Engineer: The target is the RutC family protein YjgH from Cyanophyceae.

Target sequence: MAQNIQRLNPPELGDPSHYGFTNIVLVPAHQTLVFIAGQGGMNQQGNSTDFDSQLSQAFTNLRAALVAVGATPEQVVKITVLSVDHDARKQELISAARNAMWPGDIKPASTLIPVPRLAGEGMLFEIDAMVAIPTPEER

Starting minibinder: SEEERERLVNEVRLLIGPPKKYSDSKAIVDISFETMEDLIRRFPEYADELSKMLEEAKAKYGQ

Modelled complex:
Amino acid sequence: MAQNIQRLNPPELGDPSHYGFTNIVLVPAHQTLVFIAGQGGMNQQGNSTDFDSQLSQAFTNLRAALVAVGATPEQVVKITVLSVDHDARKQELISAARNAMWPGDIKPASTLIPVPRLAGEGMLFEIDAMVAIPTPEER
Amino acid sequence: SEEERERLVNEVRLLIGPPKKYSDSKAIVDISFETMEDLIRRFPEYADELSKMLEEAKAKYGQ
Repeated sequence: MAQNIQRLNPPELGDPSHYGFTNIVLVPAHQTLVFIAGQGGMNQQGNSTDFDSQLSQAFTNLRAALVAVGATPEQVVKITVLSVDHDARKQELISAARNAMWPGDIKPASTLIPVPRLAGEGMLFEIDAMVAIPTPEER
Repeated sequence: SEEERERLVNEVRLLIGPPKKYSDSKAIVDISFETMEDLIRRFPEYADELSKMLEEAKAKYGQ
């Protein structure tokens, strides 16, 4: 079958793989696009937790969304990461989290946005995703 | 492809849990274990080997 999704790191942009993302992800027009709303990491009891706990729970929630649509992490093409009161420690931890979710060569494009506050009280981290999966008629 | 599957499994095999720098980060350990659990589910031909690796990693780094 023809190659559907391409991932590129032109030399001019450097190789961001140690940060856990890819510079460019090319999606053919006939793929089915899936937009996953931002996933936070607060627990179900409604209690605020620390950034690190919210980070791991947000990735768990992202994985649950992928399972719900029959997608794999390798089919994620773009993520947006929102970080409250962002600093260098959170930067390193987020890079490590991306590499834990995507340990191989196939990684999404990524934008990290420091923010002063998220929508919910006590939210410290949020991640959304754009996913591309084969359209059933192409099978 | 089969080669892409085998390459991904081999990369997980080499990592055996989180990178050493993050081995005391509960968050990174948890994400790493969930990635291994995902691979076990997706690649049944490697499930016995990956499950053994996960159990060893949980004993070394887990809760």

Analyst: All structures and binding effects here are computed estimates that still need experimental confirmation.

Engineer: Would you classify the binder swaps L8A+I40V as affinity-enhancing, affinity-reducing or neutral?

Analyst: Strongly affinity-reducing in the prediction, with no reliable pose. L8, in the binder's first helix, rested against target E74, while I40, in the second, made no steady contact. Alanine may leave a gap, but the paired swaps obscure the cause.

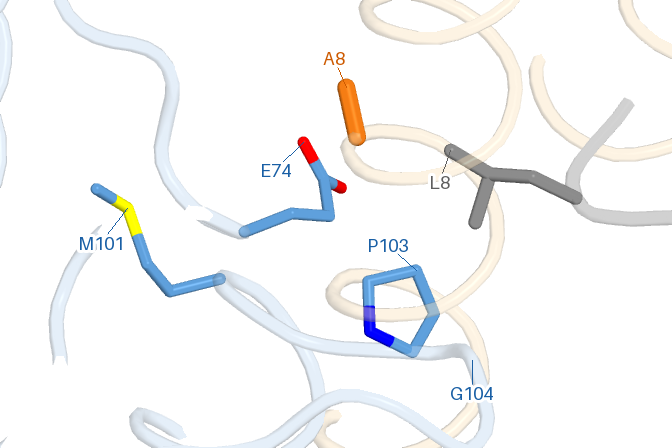
L8A overlaid on the earlier pose near target E74, M101, P103 and G104, with the old side chain gray, the new orange and target residues blue. Only one of the repeated predictions is pictured each time, with dashes for its possible hydrogen bonds; the description keeps to bonds found in a majority of the models.

Engineer: Could D30E cost the binder some of its grip?

Analyst: No, the predicted grip tightens, making this the running best. In the second helix, D30 only grazed target S56, whereas E30 hydrogen-bonds to it. Binder L15 also gains packing on target A100, although binder E34 loses its salt bridge to target R63, so the benefit may extend beyond the swapped residue.

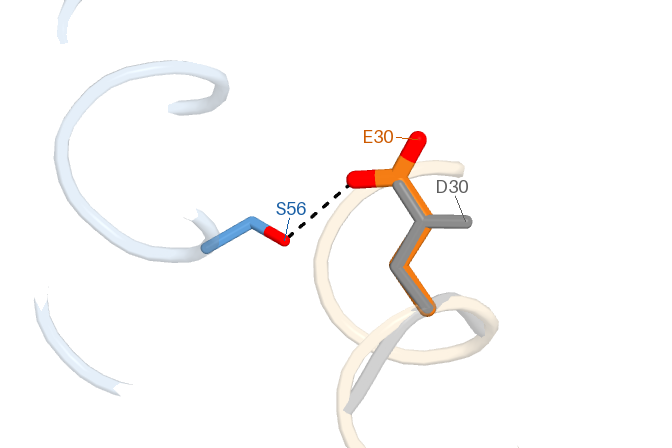
D30E beside target S56.

Engineer: Would P18L be preferred over the running best?

Analyst: Yes, it is predicted to bind better and is carried forward. The first-helix proline had no steady contact, but leucine packs against target N99 and A100. Its longer nonpolar side chain plausibly covers surface that proline left open.

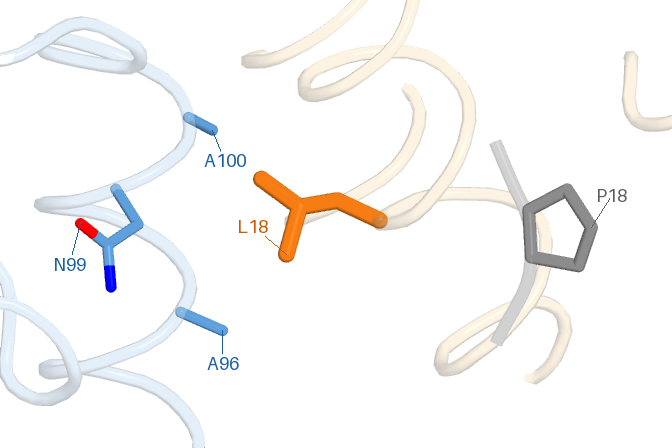
P18L near target A96, N99 and A100, with the old binder overlaid on the new pose.

Engineer: If we swap in L39Y, does the binder hold on any differently?

Analyst: Not really; the modelled hold is about the same, so L39 stays. This second-helix leucine made no lasting contact, and tyrosine merely brushes target E74 and P103, perhaps too lightly to matter.

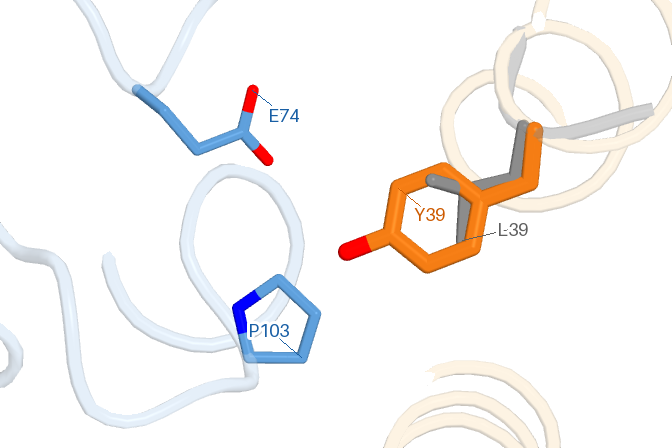
L39Y beside target E74 and P103.

Engineer: Does L14M improve complementarity at the interface?

Analyst: No, predicted binding is essentially unchanged, and we keep L14. Leucine and methionine alike only skim target P103 from the first helix, so exchanging these nonpolar side chains probably changes little.

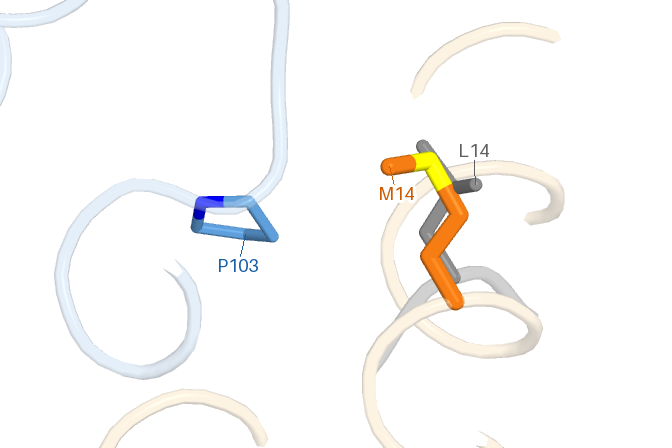
L14M beside target P103.

Engineer: Does L39Y+I40V reduce the binder's affinity?

Analyst: No, it raises predicted affinity and becomes the running best. Y39 again brushes target E74 and P103, and V40 makes no steady contact. Elsewhere, binder D24 gains a salt bridge to target R89, and binder I31 regains packing on target M101. Since L39Y alone was neutral, I40V appears to contribute, perhaps by adjusting the binder's own packing alongside tyrosine. That also makes L8A the likelier cause of the first design's loss.

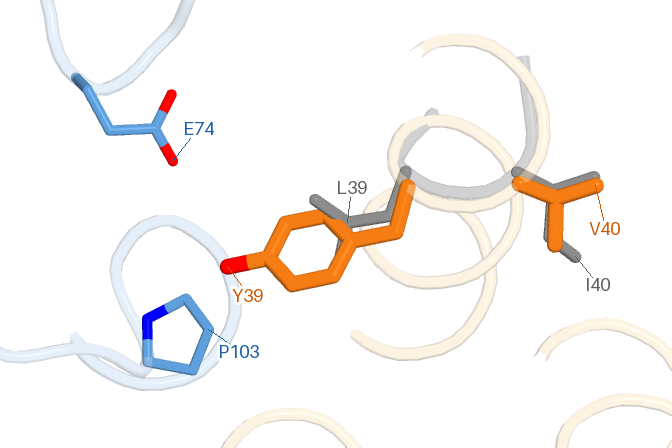
L39Y+I40V with target E74 and P103.

Engineer: How would you classify L15M's effect on affinity?

Analyst: Affinity-reducing, by the prediction, so L15 stays. From the first helix, leucine packed on target A100 and P103, while methionine keeps only P103. Binder S25 and K26 also lose hydrogen bonds to target D52, suggesting that leucine's branched shape helps seat the binder.

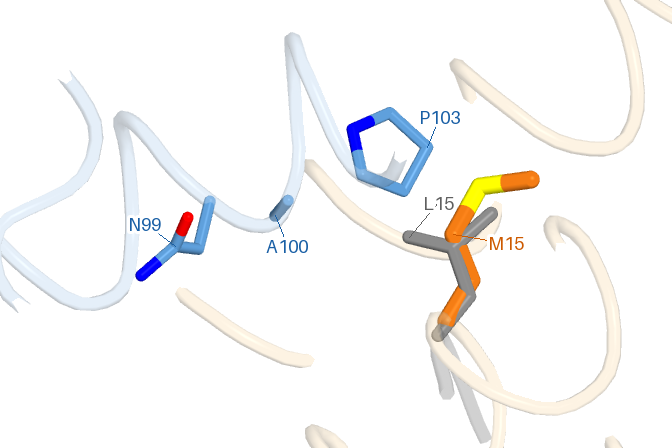
L15M near target N99, A100 and P103.

Engineer: Could S25D loosen the grip?

Analyst: Yes, the predicted grip loosens sharply, and we keep serine. In the loop between these helices, S25 hydrogen-bonded to target D52. Aspartate packs on target L93 but puts a negative charge beside D52. Repulsion probably explains why the backbone hydrogen bonds from binder K26 and A27 to D52 disappear too.

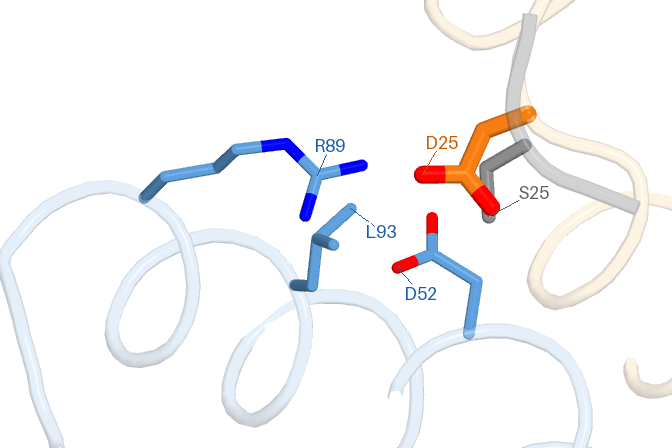
S25D near target D52, R89 and L93.

Engineer: Would T35D be preferred for engaging the target?

Analyst: No, the running best is predicted to bind far better, and the variant has no dependable pose. From the second helix, T35 hydrogen-bonded to target R63 and the backbone of A100 while packing on P103. Aspartate lacks threonine's hydroxyl donor and methyl group, and may be costly to bury despite the nearby arginine.

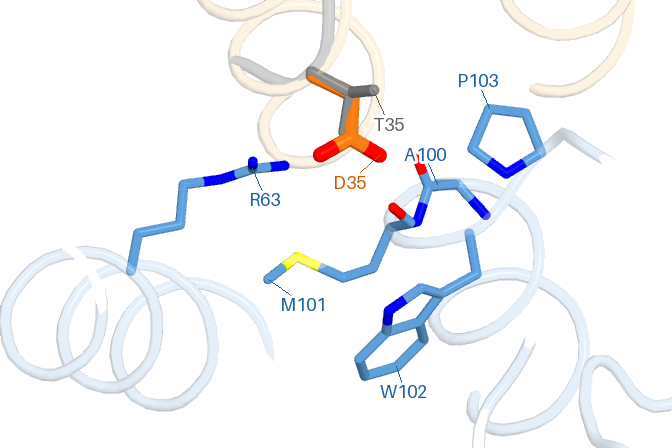
T35D overlaid on the earlier pose near target R63, A100, M101, W102 and P103.

Engineer: With D38Q swapped in, does the hold change?

Analyst: Not appreciably in the prediction, so D38 remains. This second-helix aspartate lay just within reach of target R63 and P73. Glutamine hydrogen-bonds to R63 and packs against it, but binder E34 loses its bonds to target T60 and R63. The gain and loss may cancel.

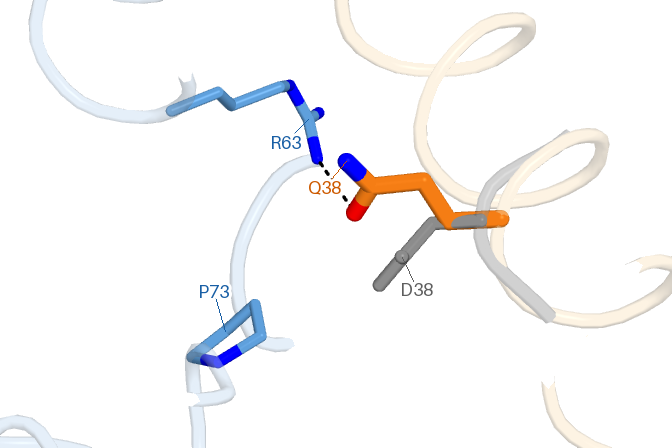
D38Q beside target R63 and P73.

Engineer: Does E11S+I28R improve the fit?

Analyst: No, predicted binding worsens greatly, with no convincing pose, and neither swap is kept. E11, in the first helix, packed on target G104. I28, in the second, nestled against target L93, A96 and A97. That nonpolar patch seems ill suited to a long, charged arginine, though this design cannot separate the swaps.

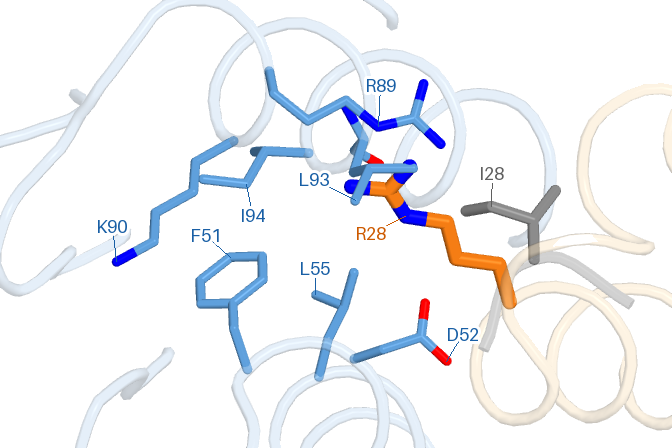
I28R overlaid on the earlier pose near target F51, D52, L55, R89, K90, L93 and I94.

Engineer: Does P19L lower affinity for the target?

Analyst: No, computed affinity rises, and this becomes the running best. Neither residue steadily touches the target from this first-helix position. Binder E11 gains packing on target P103, while binder I28 loses target L93. Removing proline may relax the helix, but the contacts do not explain the gain.

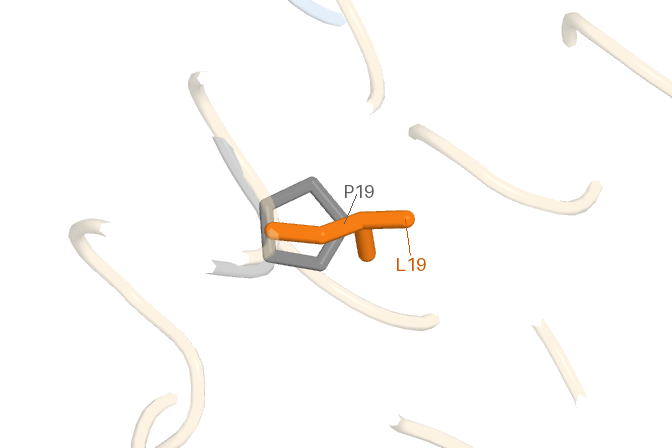
P19L, with no target residue close enough to draw.

Engineer: Is E34D affinity-enhancing, affinity-reducing or neutral?

Analyst: Neutral in the prediction, so E34 stays. The second-helix glutamate hydrogen-bonded to target T60 and formed a salt bridge with target R63. The shorter aspartate retains only the packing on R63, suggesting that those polar bonds add little net benefit.

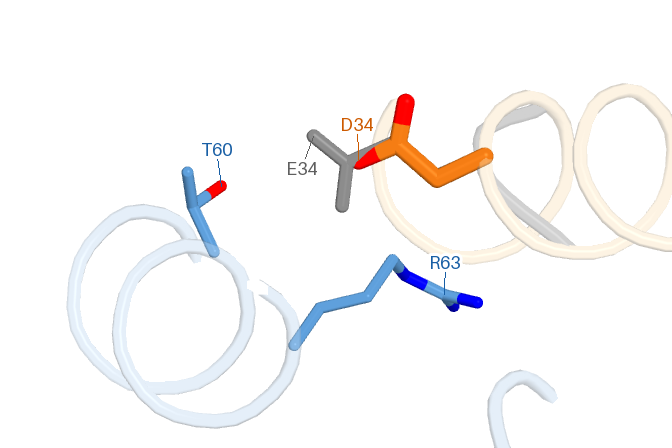
E34D beside target T60 and R63.

Engineer: Could L15A cost some grip?

Analyst: Yes, the modelled grip loosens, and leucine stays. Like methionine, alanine keeps target P103 but loses A100, and binder S25 and K26 again let go of target D52. With a small side chain and a flexible one both faring worse, leucine's shape seems to matter.

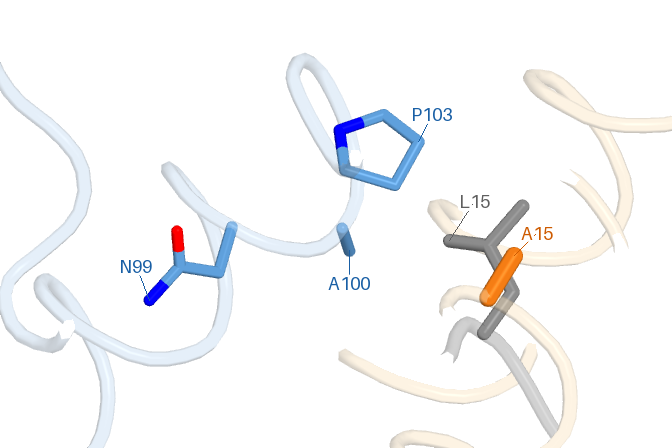
L15A near target N99, A100 and P103.

Engineer: Would the reversal E30D be preferred over the running best?

Analyst: No, neither is predicted to bind better, so E30 remains. Aspartate now hydrogen-bonds to target S56 just as glutamate does. In this later design either acid can reach, so the earlier gain cannot be read as a general need for the longer one.

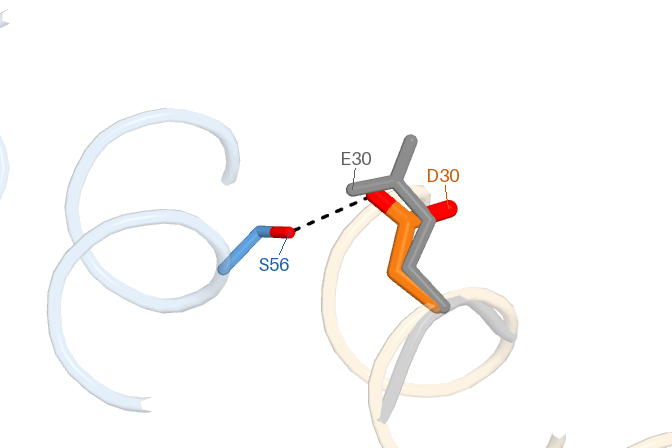
E30D beside target S56.

Engineer: If we swap in I31Y, does the binder hold on differently?

Analyst: Yes, it is predicted to lose much of its hold, with no trustworthy pose, so I31 stays. This second-helix isoleucine sat among target F59, A97, A100 and M101. Tyrosine's ring and hydroxyl are probably too bulky and polar for that hydrophobic pocket.

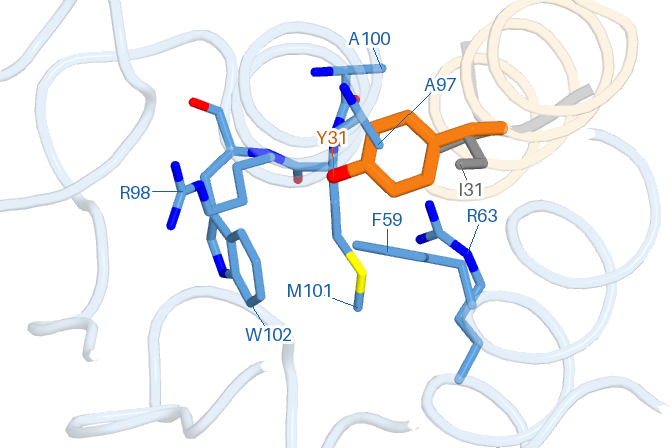
I31Y overlaid on the earlier pose near target F59, R63, A97, R98, A100, M101 and W102.

Engineer: Does E11K improve complementarity?

Analyst: No, predicted binding is about the same, and E11 is retained. Glutamate packed on target P103 and G104, while lysine keeps only P103. Tolerance of a charge reversal here points toward I28R as the trouble in E11S+I28R, although serine was never tried alone.

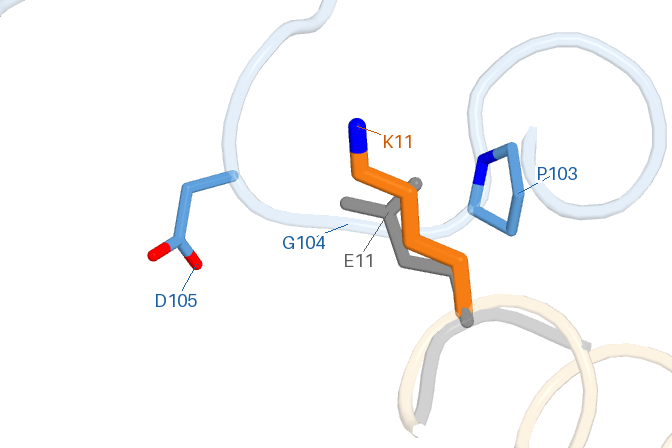
E11K near target P103, G104 and D105.

Engineer: Which design is best overall?

Analyst: The one carrying P18L+P19L+D30E+L39Y+I40V. It is predicted to bind far better than the start, with a confidently modelled interface.

Final sequence: SEEERERLVNEVRLLIGLLKKYSDSKAIVEISFETMEDYVRRFPEYADELSKMLEEAKAKYGQ

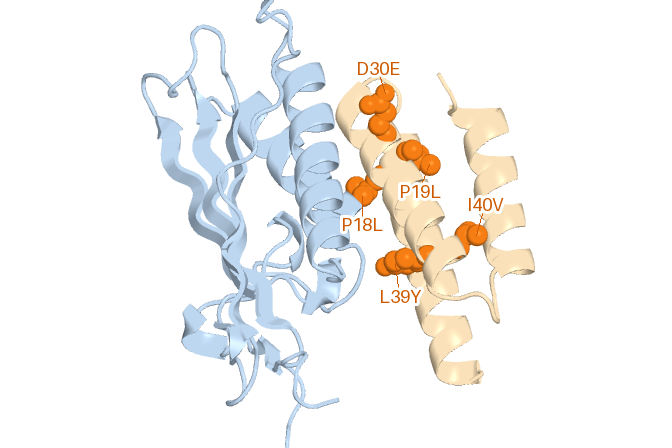
The final complex, with the target pale blue, the binder pale orange and side chains that differ from the start as orange spheres.

Engineer: What does this target want from a binder?

Analyst: The predictions favor a close-fitting nonpolar center. Binder I31 fills the pocket around target F59 and M101, and I28 covers target A96 and A97. Binder leucines at 15 and 18 extend that packing across target N99, A100 and P103.

Around this, they favor small hydroxyl side chains: binder S25 for target D52, and binder T35 for target R63 and the A100 backbone. Either acid serves at binder positions 30 and 34, and positions 11, 14 and 38 tolerate the swaps tried. Leucine at 19 and the Y39/V40 pair appear to help indirectly.

They disfavor aspartate at binder position 25 or 35, a bulky aromatic at 31, and methionine or alanine at 15. Less certainly, they also argue against arginine at 28 and alanine at 8.